Mutating a minibinder against a Bacillota transcription factor

The target is a transcription factor from Bacillota, or possibly one domain of it: MKTTTCPICAYTLDDANDEIIYCPVCGTNLIKVNSEKIIRNSTGTYTMEDKQFFGKMSANATIILTNQRFLVIPEKLEGFNRSTVLTASIMNKITSNYGVVSVPITMIKEVRDGKFGLLGKALIVETKEANVIKITAPKLKEWKEVLSNTLQASS

The starting design is an 85-residue minibinder: QDYLSEEEVREKLAEARRLLSPETYRELVFLLKNSKGEVKILAQIVLDMVVHYFRINGAVEERKAYMEQLLRKIFRELRAARERQ

Predicted complex (target, then binder):
């Protein structure tokens, strides 16, 4: 039995019998050699401002910047107590992938300061499709700097 | 009770049609039209997830291929769940 770990998001692929090309969490191509490299990662929180499922959500998340994209991977959501045993796996796949942000660097319009609550600080990443991604993380100033530099390097 | 209105389903299906392969689109439509109860709700949530993913992340070829892979696994389980109803 082989266990494969996604080189970008560290998701463990325990189903060695499934032939997959893409990481089921972040979409990284697991077969091809690619030049994607992690620039920065951390834990943090993520708020989805424009959503239709689960209402507004603020969730713990893994936040990853690579030379190709900005990734936000929310924690798996639990608590769909209405799922049967037959559909629980389906719901887990949906909730593990719903709300994942995988935005190419070239599709990011702007990075700006934001607020979390009354006194907290956040960072806002706005896409060229007008989507707003709000995060908090340790050392937000460094996150803003790294994101801004990466946007400039890829323009 | 439905997760999406009929109008929302129609609008999102039009968008998904442009994003998914014909085979994957037809299976999603089949599940939406021929499922009951929890399975119908799950199919609507899957449609919403597909549209949401591409609205946020863009629809380049690699992302489409990723979504096709994910949906094949989801549809297998949805079909099994539907048949047990």
């Amino acid at each position: 039995m082989k266990t494969t770990t996604c080189p970008i998001c560290a998701y463990t692929l325990d189903d060695a019998n499934d032939e997959i090309i893409y990481c089921p969490v972040c979409g990284t191509n697991l077969i091809k050699v690619n030049s994607e490299k992690i620039i920065r990662n951390s834990t943090g929180t993520y708020t989805m401002e424009d959503k239709q499922f689960f209402g507004k959500m603020s969730a713990n998340a893994t936040i990853i910047l690579t030379n190709q994209r900005f990734l936000v991977i929310p924690e798996k959501l639990e608590g769909f107590n209405r799922s049967t045993v037959l559909t629980a796996s389906i719901m887990n796949k949906i909730t593990s992938n719903y709300g994942v942000v995988s935005v190419p660097i070239t599709m990011i319009k702007e990075v700006r300061d934001g607020k979390f609550g009354l006194l907290g600080k956040a960072l806002i990443v706005e896409t060229k499709e007008a989507n707003v991604i709000k995060i908090t993380a340790p050392k937000l100033k460094e996150w803003k700097e790294v994101l801004s530099n990466t946007l400039q390097a890829s323009s | 009770q439905d997760y999406l209105s009929e109008e929302e389903v129609r609008e999102k299906l039009a968008e998904a049609r442009r994003l998914l392969s014909p085979e994957t689109y037809r299976e999603l439509v089949f599940l939406l039209k021929n499922s009951k109860g929890e399975v119908k709700i799950l199919a609507q949530i899957v449609l919403d997830m597909v549209v949401h993913y591409f609205r946020i992340n863009g629809a380049v070829e690699e992302r489409k291929a990723y979504m096709e892979q994910l949906l094949r696994k989801i549809f297998r389980e949805l079909r099994a769940a539907r048949e047990r109803q």

The binder lies against the target mainly through its third and fourth helices. The target's site includes a helical stretch from Thr87 to Tyr98, the adjoining strand around Ser102, and a loop around Tyr22. All structures and effects on binding described here are predicted by computation, and none is measured. Each trial makes one mutation in the best design so far, and the mutated residue is always the binder's.

1. Tyr66, in helix 4, rests against target Tyr22, Pro24 and Gly27 and hydrogen bonds to Asn97 and the Pro24 backbone. Can Tyr66 to Trp be regarded as beneficial? No, in this design it is predicted to be detrimental, and Tyr stays. The variant has no reliable placement on the target, so its contacts offer no explanation.

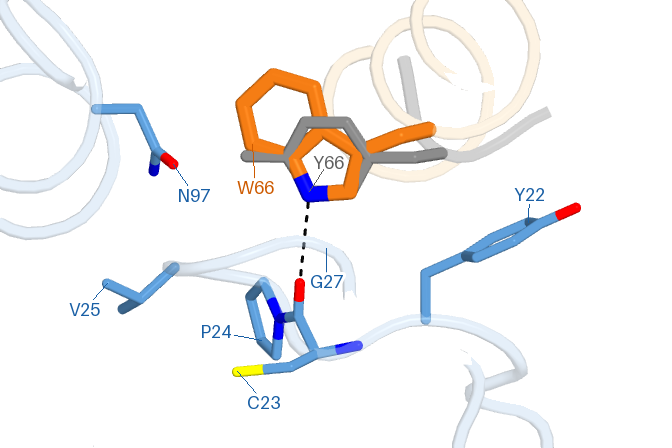
Tyr66 to Trp, with the old side chain gray, the new one orange, and target residues including Tyr22, Pro24 and Asn97 blue. Each close-up shows one of several predicted models, with close polar atoms joined by dashes; some don't hold up in repeat predictions, and the text doesn't count them.

2. Glu62, in helix 4, leans on target Tyr22. What consequence does Glu62 to Trp have for binding? Predicted binding becomes weaker, and the mutation is dropped. No dependable complex emerges; perhaps the bulky ring fits poorly beside the target loop.

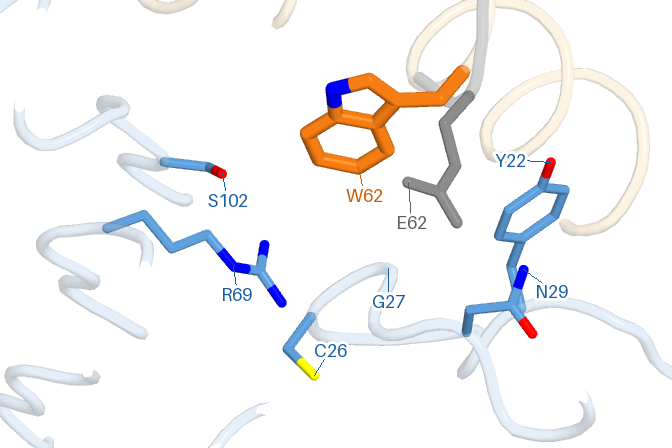
Glu62 to Trp, with target Tyr22, Asn29 and Arg69.

3. Lys12, in helix 1, makes no lasting contact with the target. True or false: the Lys12 to Thr variant would outperform the best design so far? False, it is expected to underperform, so Lys remains. Its position on the target is uncertain, and contacts do not explain the loss, though the branched Thr may destabilize the helix.

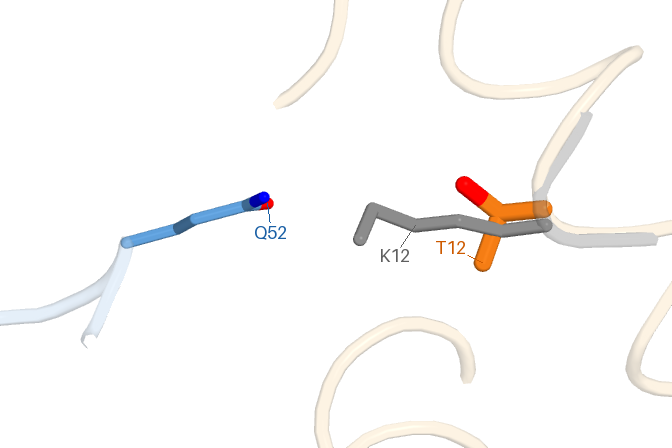
Lys12 to Thr, overlaid on the earlier complex, with target Gln52.

4. Arg63, in helix 4, hydrogen bonds to the side chain and backbone of target Ser102 and touches Pro104. How does Arg63 to Val alter recognition of the target? Predicted recognition worsens greatly, and Arg is retained. The variant cannot be placed with confidence. A short, nonpolar side chain probably cannot stand in for the reach and charge of Arg.

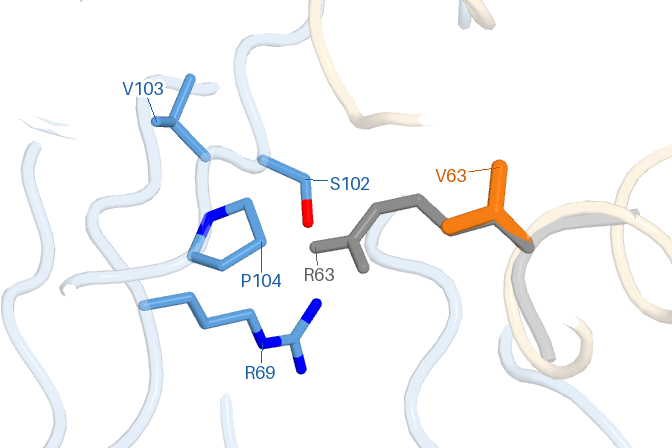
Arg63 to Val, overlaid on the earlier complex, with target Arg69, Ser102 and Pro104.

5. Asn57, in helix 3, lies against target Val101 and Ser102 and hydrogen bonds to the backbones of Val100 and Ser102. Is Asn57 to His beneficial for engaging the target? No, it is computed to be detrimental and is discarded. The bound arrangement is unresolved, but a ring plausibly cannot reproduce the small amide's bonding geometry.

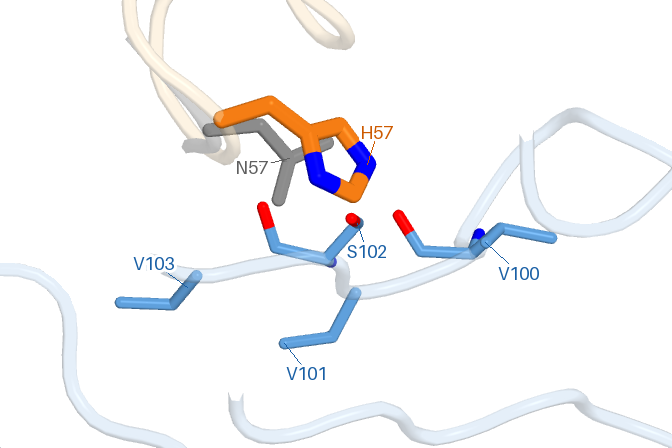
Asn57 to His, overlaid on the earlier complex, with target Val100, Val101 and Ser102.

6. Glu38, in helix 3, hydrogen bonds to target Thr87. What does Glu38 to Thr do to binding? Modelled binding becomes much weaker, so Glu stays. No trustworthy complex results. Thr is shorter and uncharged, and likely cannot replace the carboxylate as a partner for the target.

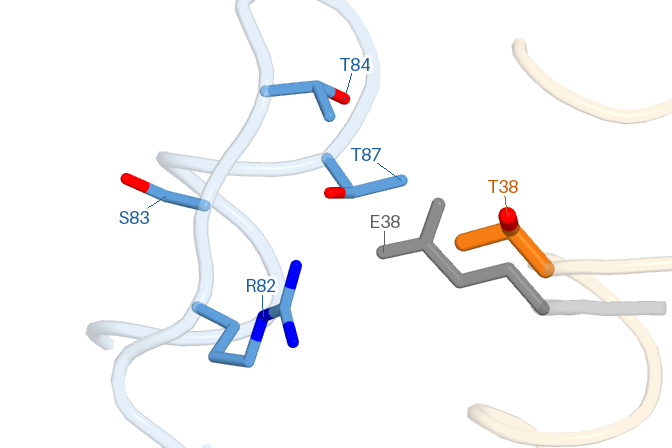
Glu38 to Thr, with target Arg82, Ser83 and Thr87.

7. Tyr3, in a loop near the binder's amino terminus, touches target Phe53. True or false: the Tyr3 to Asp variant would bind better than the best design so far? False, it is predicted to bind worse and is set aside. Its placement is unreliable, though losing an aromatic pairing is a plausible cause.

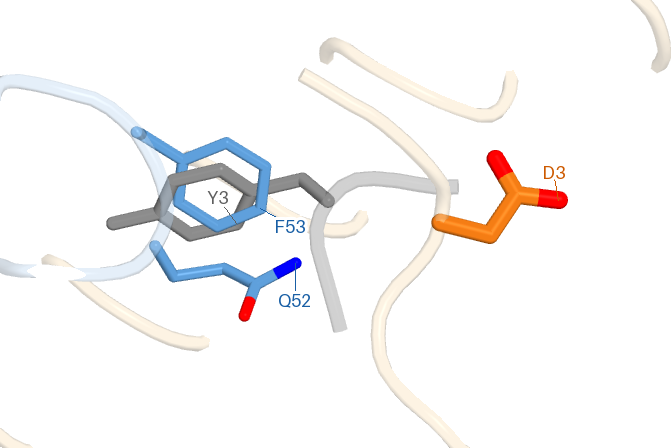
Tyr3 to Asp, with target Gln52 and Phe53.

8. The binder's Tyr53, in helix 3, only grazes target Val100 and Ser102. How does Tyr53 to Gln change recognition? Predicted recognition improves, and the mutation is carried forward. Gln53 hydrogen bonds to the backbones of target Asn97, Tyr98 and Val100, suggesting that a flexible amide satisfies polar groups the ring leaves unused. Nearby, binder Ile56 trades its contact with target Val101 for a backbone hydrogen bond to Asn131. Binder Arg63 loses its hold on target Pro104 and the Ser102 backbone and now sits near Arg69.

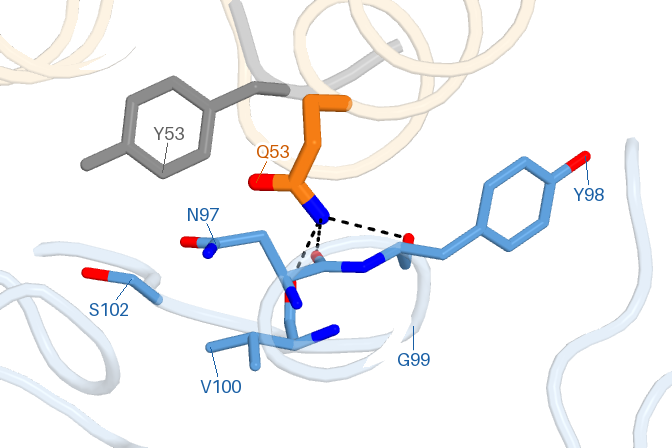
Tyr53 to Gln, with target Asn97, Tyr98 and Val100.

9. Arg63 now lies close to another positive charge, target Arg69. Can Arg63 to Gln be counted as beneficial? No, it is predicted to be detrimental, and Arg stays. Gln63 finds no steady partner. Binder Ile56 regains target Val101, but binder Met49, Ile74 and Glu77 lose contacts with target Ile94, Lys93 and Ser89, respectively. Since Val also fares badly, Arg may help seat the helices despite the apparent repulsion.

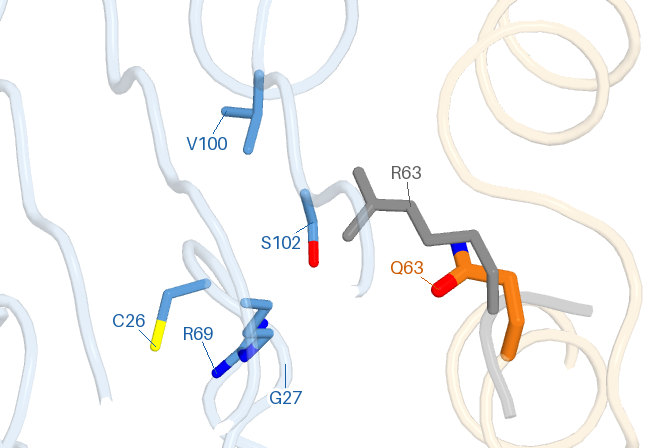
Arg63 to Gln, with target Arg69 and Ser102.

10. Glu38 now hydrogen bonds to target Thr84 and Thr87 and rests against the latter. What consequence does Glu38 to Ser have? Computed binding becomes far weaker, and the mutation is dropped. The variant settles into no convincing position. As with Thr, a short hydroxyl side chain seems to lack the necessary length or charge.

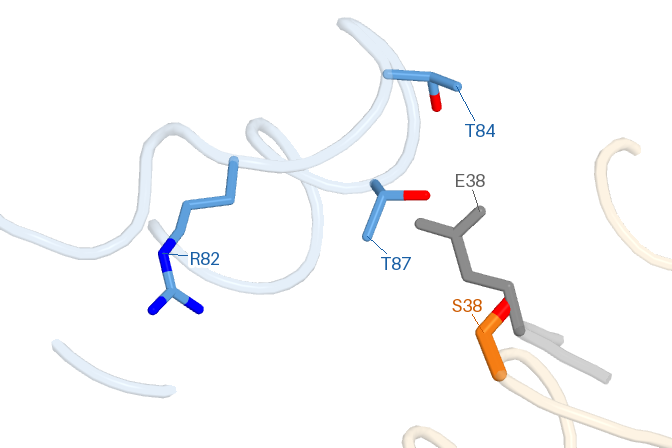
Glu38 to Ser, with target Arg82, Thr84 and Thr87.

11. Ile56, in helix 3, hydrogen bonds through its backbone to target Asn131. True or false: the Ile56 to Phe variant would outperform the best design so far? False, it is expected to underperform by a wide margin, so Ile remains. There is no reliable structure to inspect. Phe offers the same backbone, so the trouble may lie in finding room for its ring.

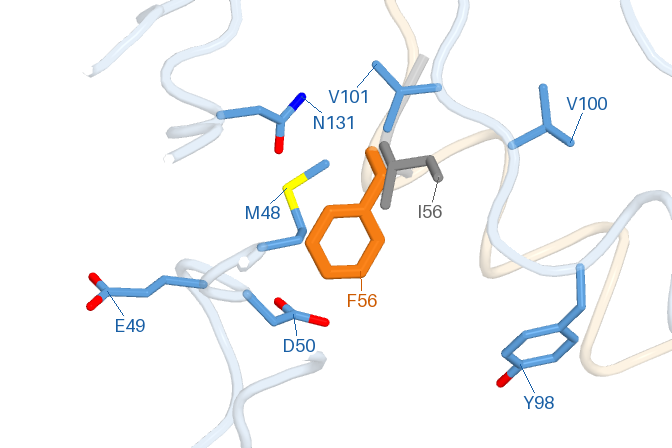
Ile56 to Phe, overlaid on the earlier complex, with target Met48, Val101 and Asn131.

12. His52, in helix 3, sits against target Tyr98. How does His52 to Arg affect recognition? Modelled recognition worsens, and His is retained. Arg52 keeps that contact, hydrogen bonds to the Tyr98 backbone and forms a salt bridge with target Asp50. Binder Glu62 gains a hydrogen bond to target Asn29, while binder Ile56 loses its bond to Asn131. These contacts do not readily explain the decline; immobilizing and desolvating Arg may cost more than they return.

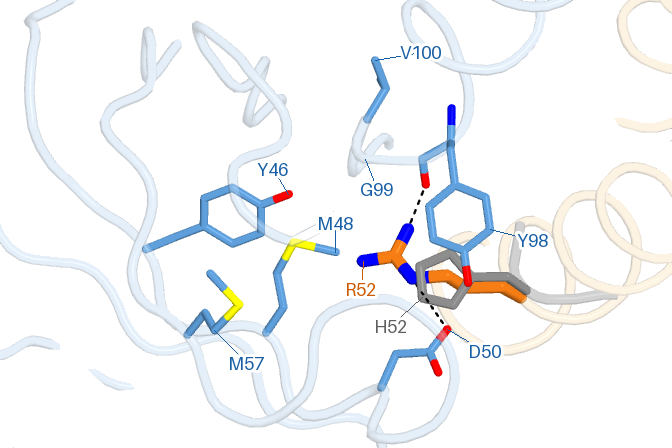
His52 to Arg, with target Asp50 and Tyr98.

13. With Gln53 in the binder, Tyr66 still touches target Tyr22, Pro24 and Gly27 and bonds to Asn97 and the Pro24 backbone. Can Tyr66 to Trp be regarded as beneficial here? Yes, it is predicted to be beneficial, and it is kept. Trp66 lies against target Tyr22, Gly27 and Asn97 and hydrogen bonds to the Cys23 and Pro24 backbones, although binder Ile56 loses its bond to Asn131. The indole appears to span the target's loop and helix. Only Gln53 distinguishes this from trial 1, so it may anchor an arrangement that accommodates Trp.

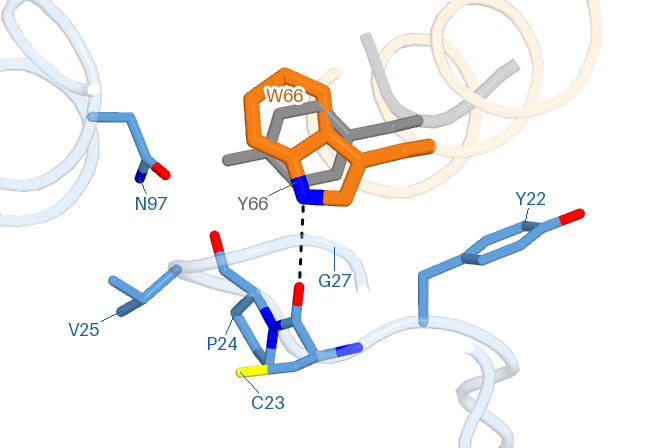
Tyr66 to Trp, with target Tyr22, Cys23, Pro24 and Asn97.

14. Trp66 contacts both the target's Tyr22 loop and Asn97. What follows for binding from Trp66 to Leu? Predicted binding becomes weaker, so Trp stays. Leu66 touches only target Pro24 and Gly27, without hydrogen bonds. Binder Glu38 and Gln53 gain contacts, but binder Arg55 and Glu62 let go of target Asn131 and Tyr22, respectively. The position probably prefers a broad ring carrying a hydrogen bond donor.

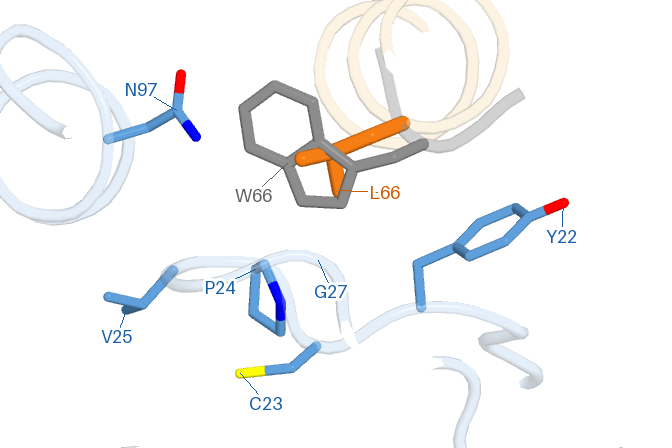
Trp66 to Leu, with target Tyr22, Pro24, Gly27 and Asn97.

15. Leu70, in helix 4, presses against target Asn97. True or false: the Leu70 to Ala variant would beat the best design so far? False, it is computed to fall far behind and is discarded. Ala70 scarcely reaches Asn97. Binder Trp66 also loses Asn97 while gaining target Cys26, and binder Met49 picks up Asn97. Binder Asn57 and Glu62 lose target Val101 and Tyr22, respectively. The bulk of Leu likely supports the surrounding interface.

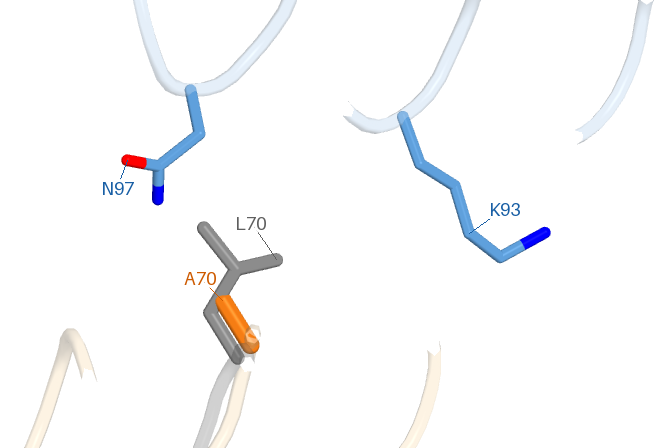
Leu70 to Ala, with target Lys93 and Asn97.

16. Asn57 still bonds to the backbones of target Val100 and Ser102 and touches Val101 and Ser102. How does Asn57 to Val alter recognition? Predicted recognition worsens sharply, and Asn remains. Val57 rests on target Ser102 and Val103, but its side chain cannot hydrogen bond. Together with the His result, this suggests that the strand needs a precisely placed amide.

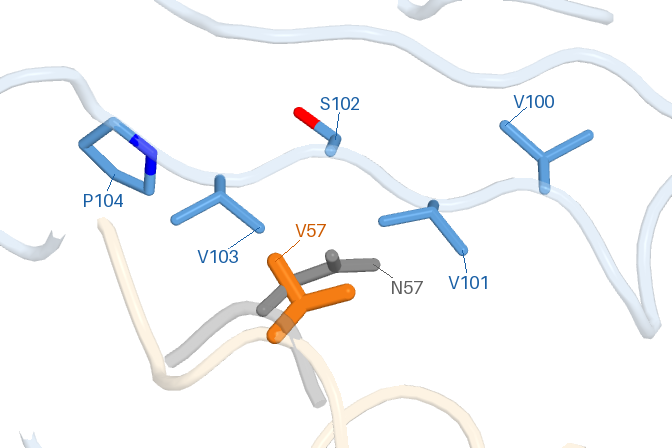
Asn57 to Val, with target Val100, Ser102 and Val103.

17. Ile45, in helix 3, currently contacts target Phe80 and Ile94. Is Ile45 to Leu beneficial for engaging the target? Yes, it is predicted to be highly beneficial, and it is kept. Leu45 nestles among target Phe53, Met91 and Ile94, and binder Glu38 gains a hydrogen bond to the target's Ser83 backbone. Moving the branch one carbon outward probably fits this hydrophobic patch better without adding volume.

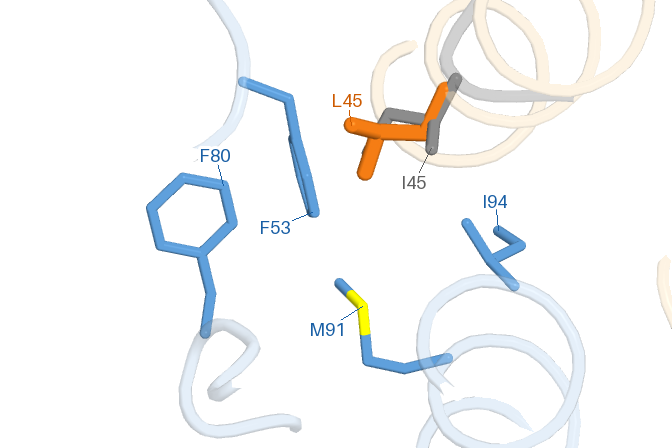
Ile45 to Leu, with target Phe53, Phe80, Met91 and Ile94.

The best design overall combines Ile45 to Leu, Tyr53 to Gln and Tyr66 to Trp. It is predicted to bind far better than the starting design, and its interface is modelled with confidence. Its sequence is: QDYLSEEEVREKLAEARRLLSPETYRELVFLLKNSKGEVKILAQLVLDMVVHQFRINGAVEERKAWMEQLLRKIFRELRAARERQ

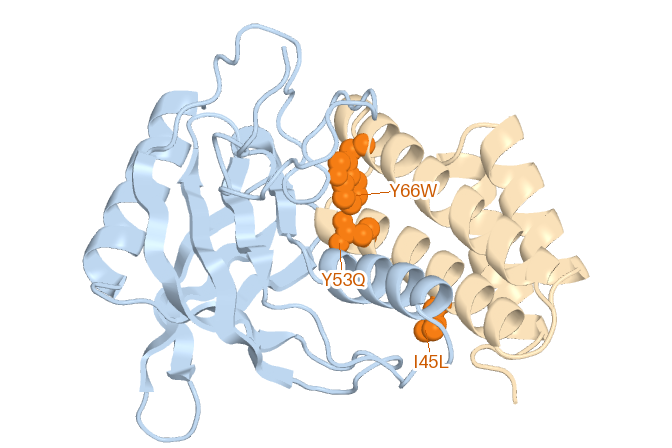
The final complex, with the target pale blue, the binder pale orange, and the side chains that differ from the start as orange spheres.

Against this target, the predictions favor closely fitted hydrophobic side chains combined with hydrogen bonds to exposed backbone. On binder helix 3, they favor Leu45 in the patch around target Met91 and Ile94, the amides Gln53 and Asn57 along the target backbone from Asn97 to Ser102, and the long, acidic Glu38, which ends up bonding to target Ser83 and Thr87 and pairing with Arg82. On helix 4, they favor Trp66 against the target's Tyr22 loop, provided binder Gln53 is present, along with bulky Leu70 against target Asn97 and Arg63 despite its like-charged neighbor.

The predictions most strongly disfavor shortening binder Glu38 or Leu70, putting Val at 57 or 63, and putting Phe at 56. They also prefer binder Tyr3, Lys12, His52 and Glu62 to the replacements tried, even where a replacement adds a salt bridge.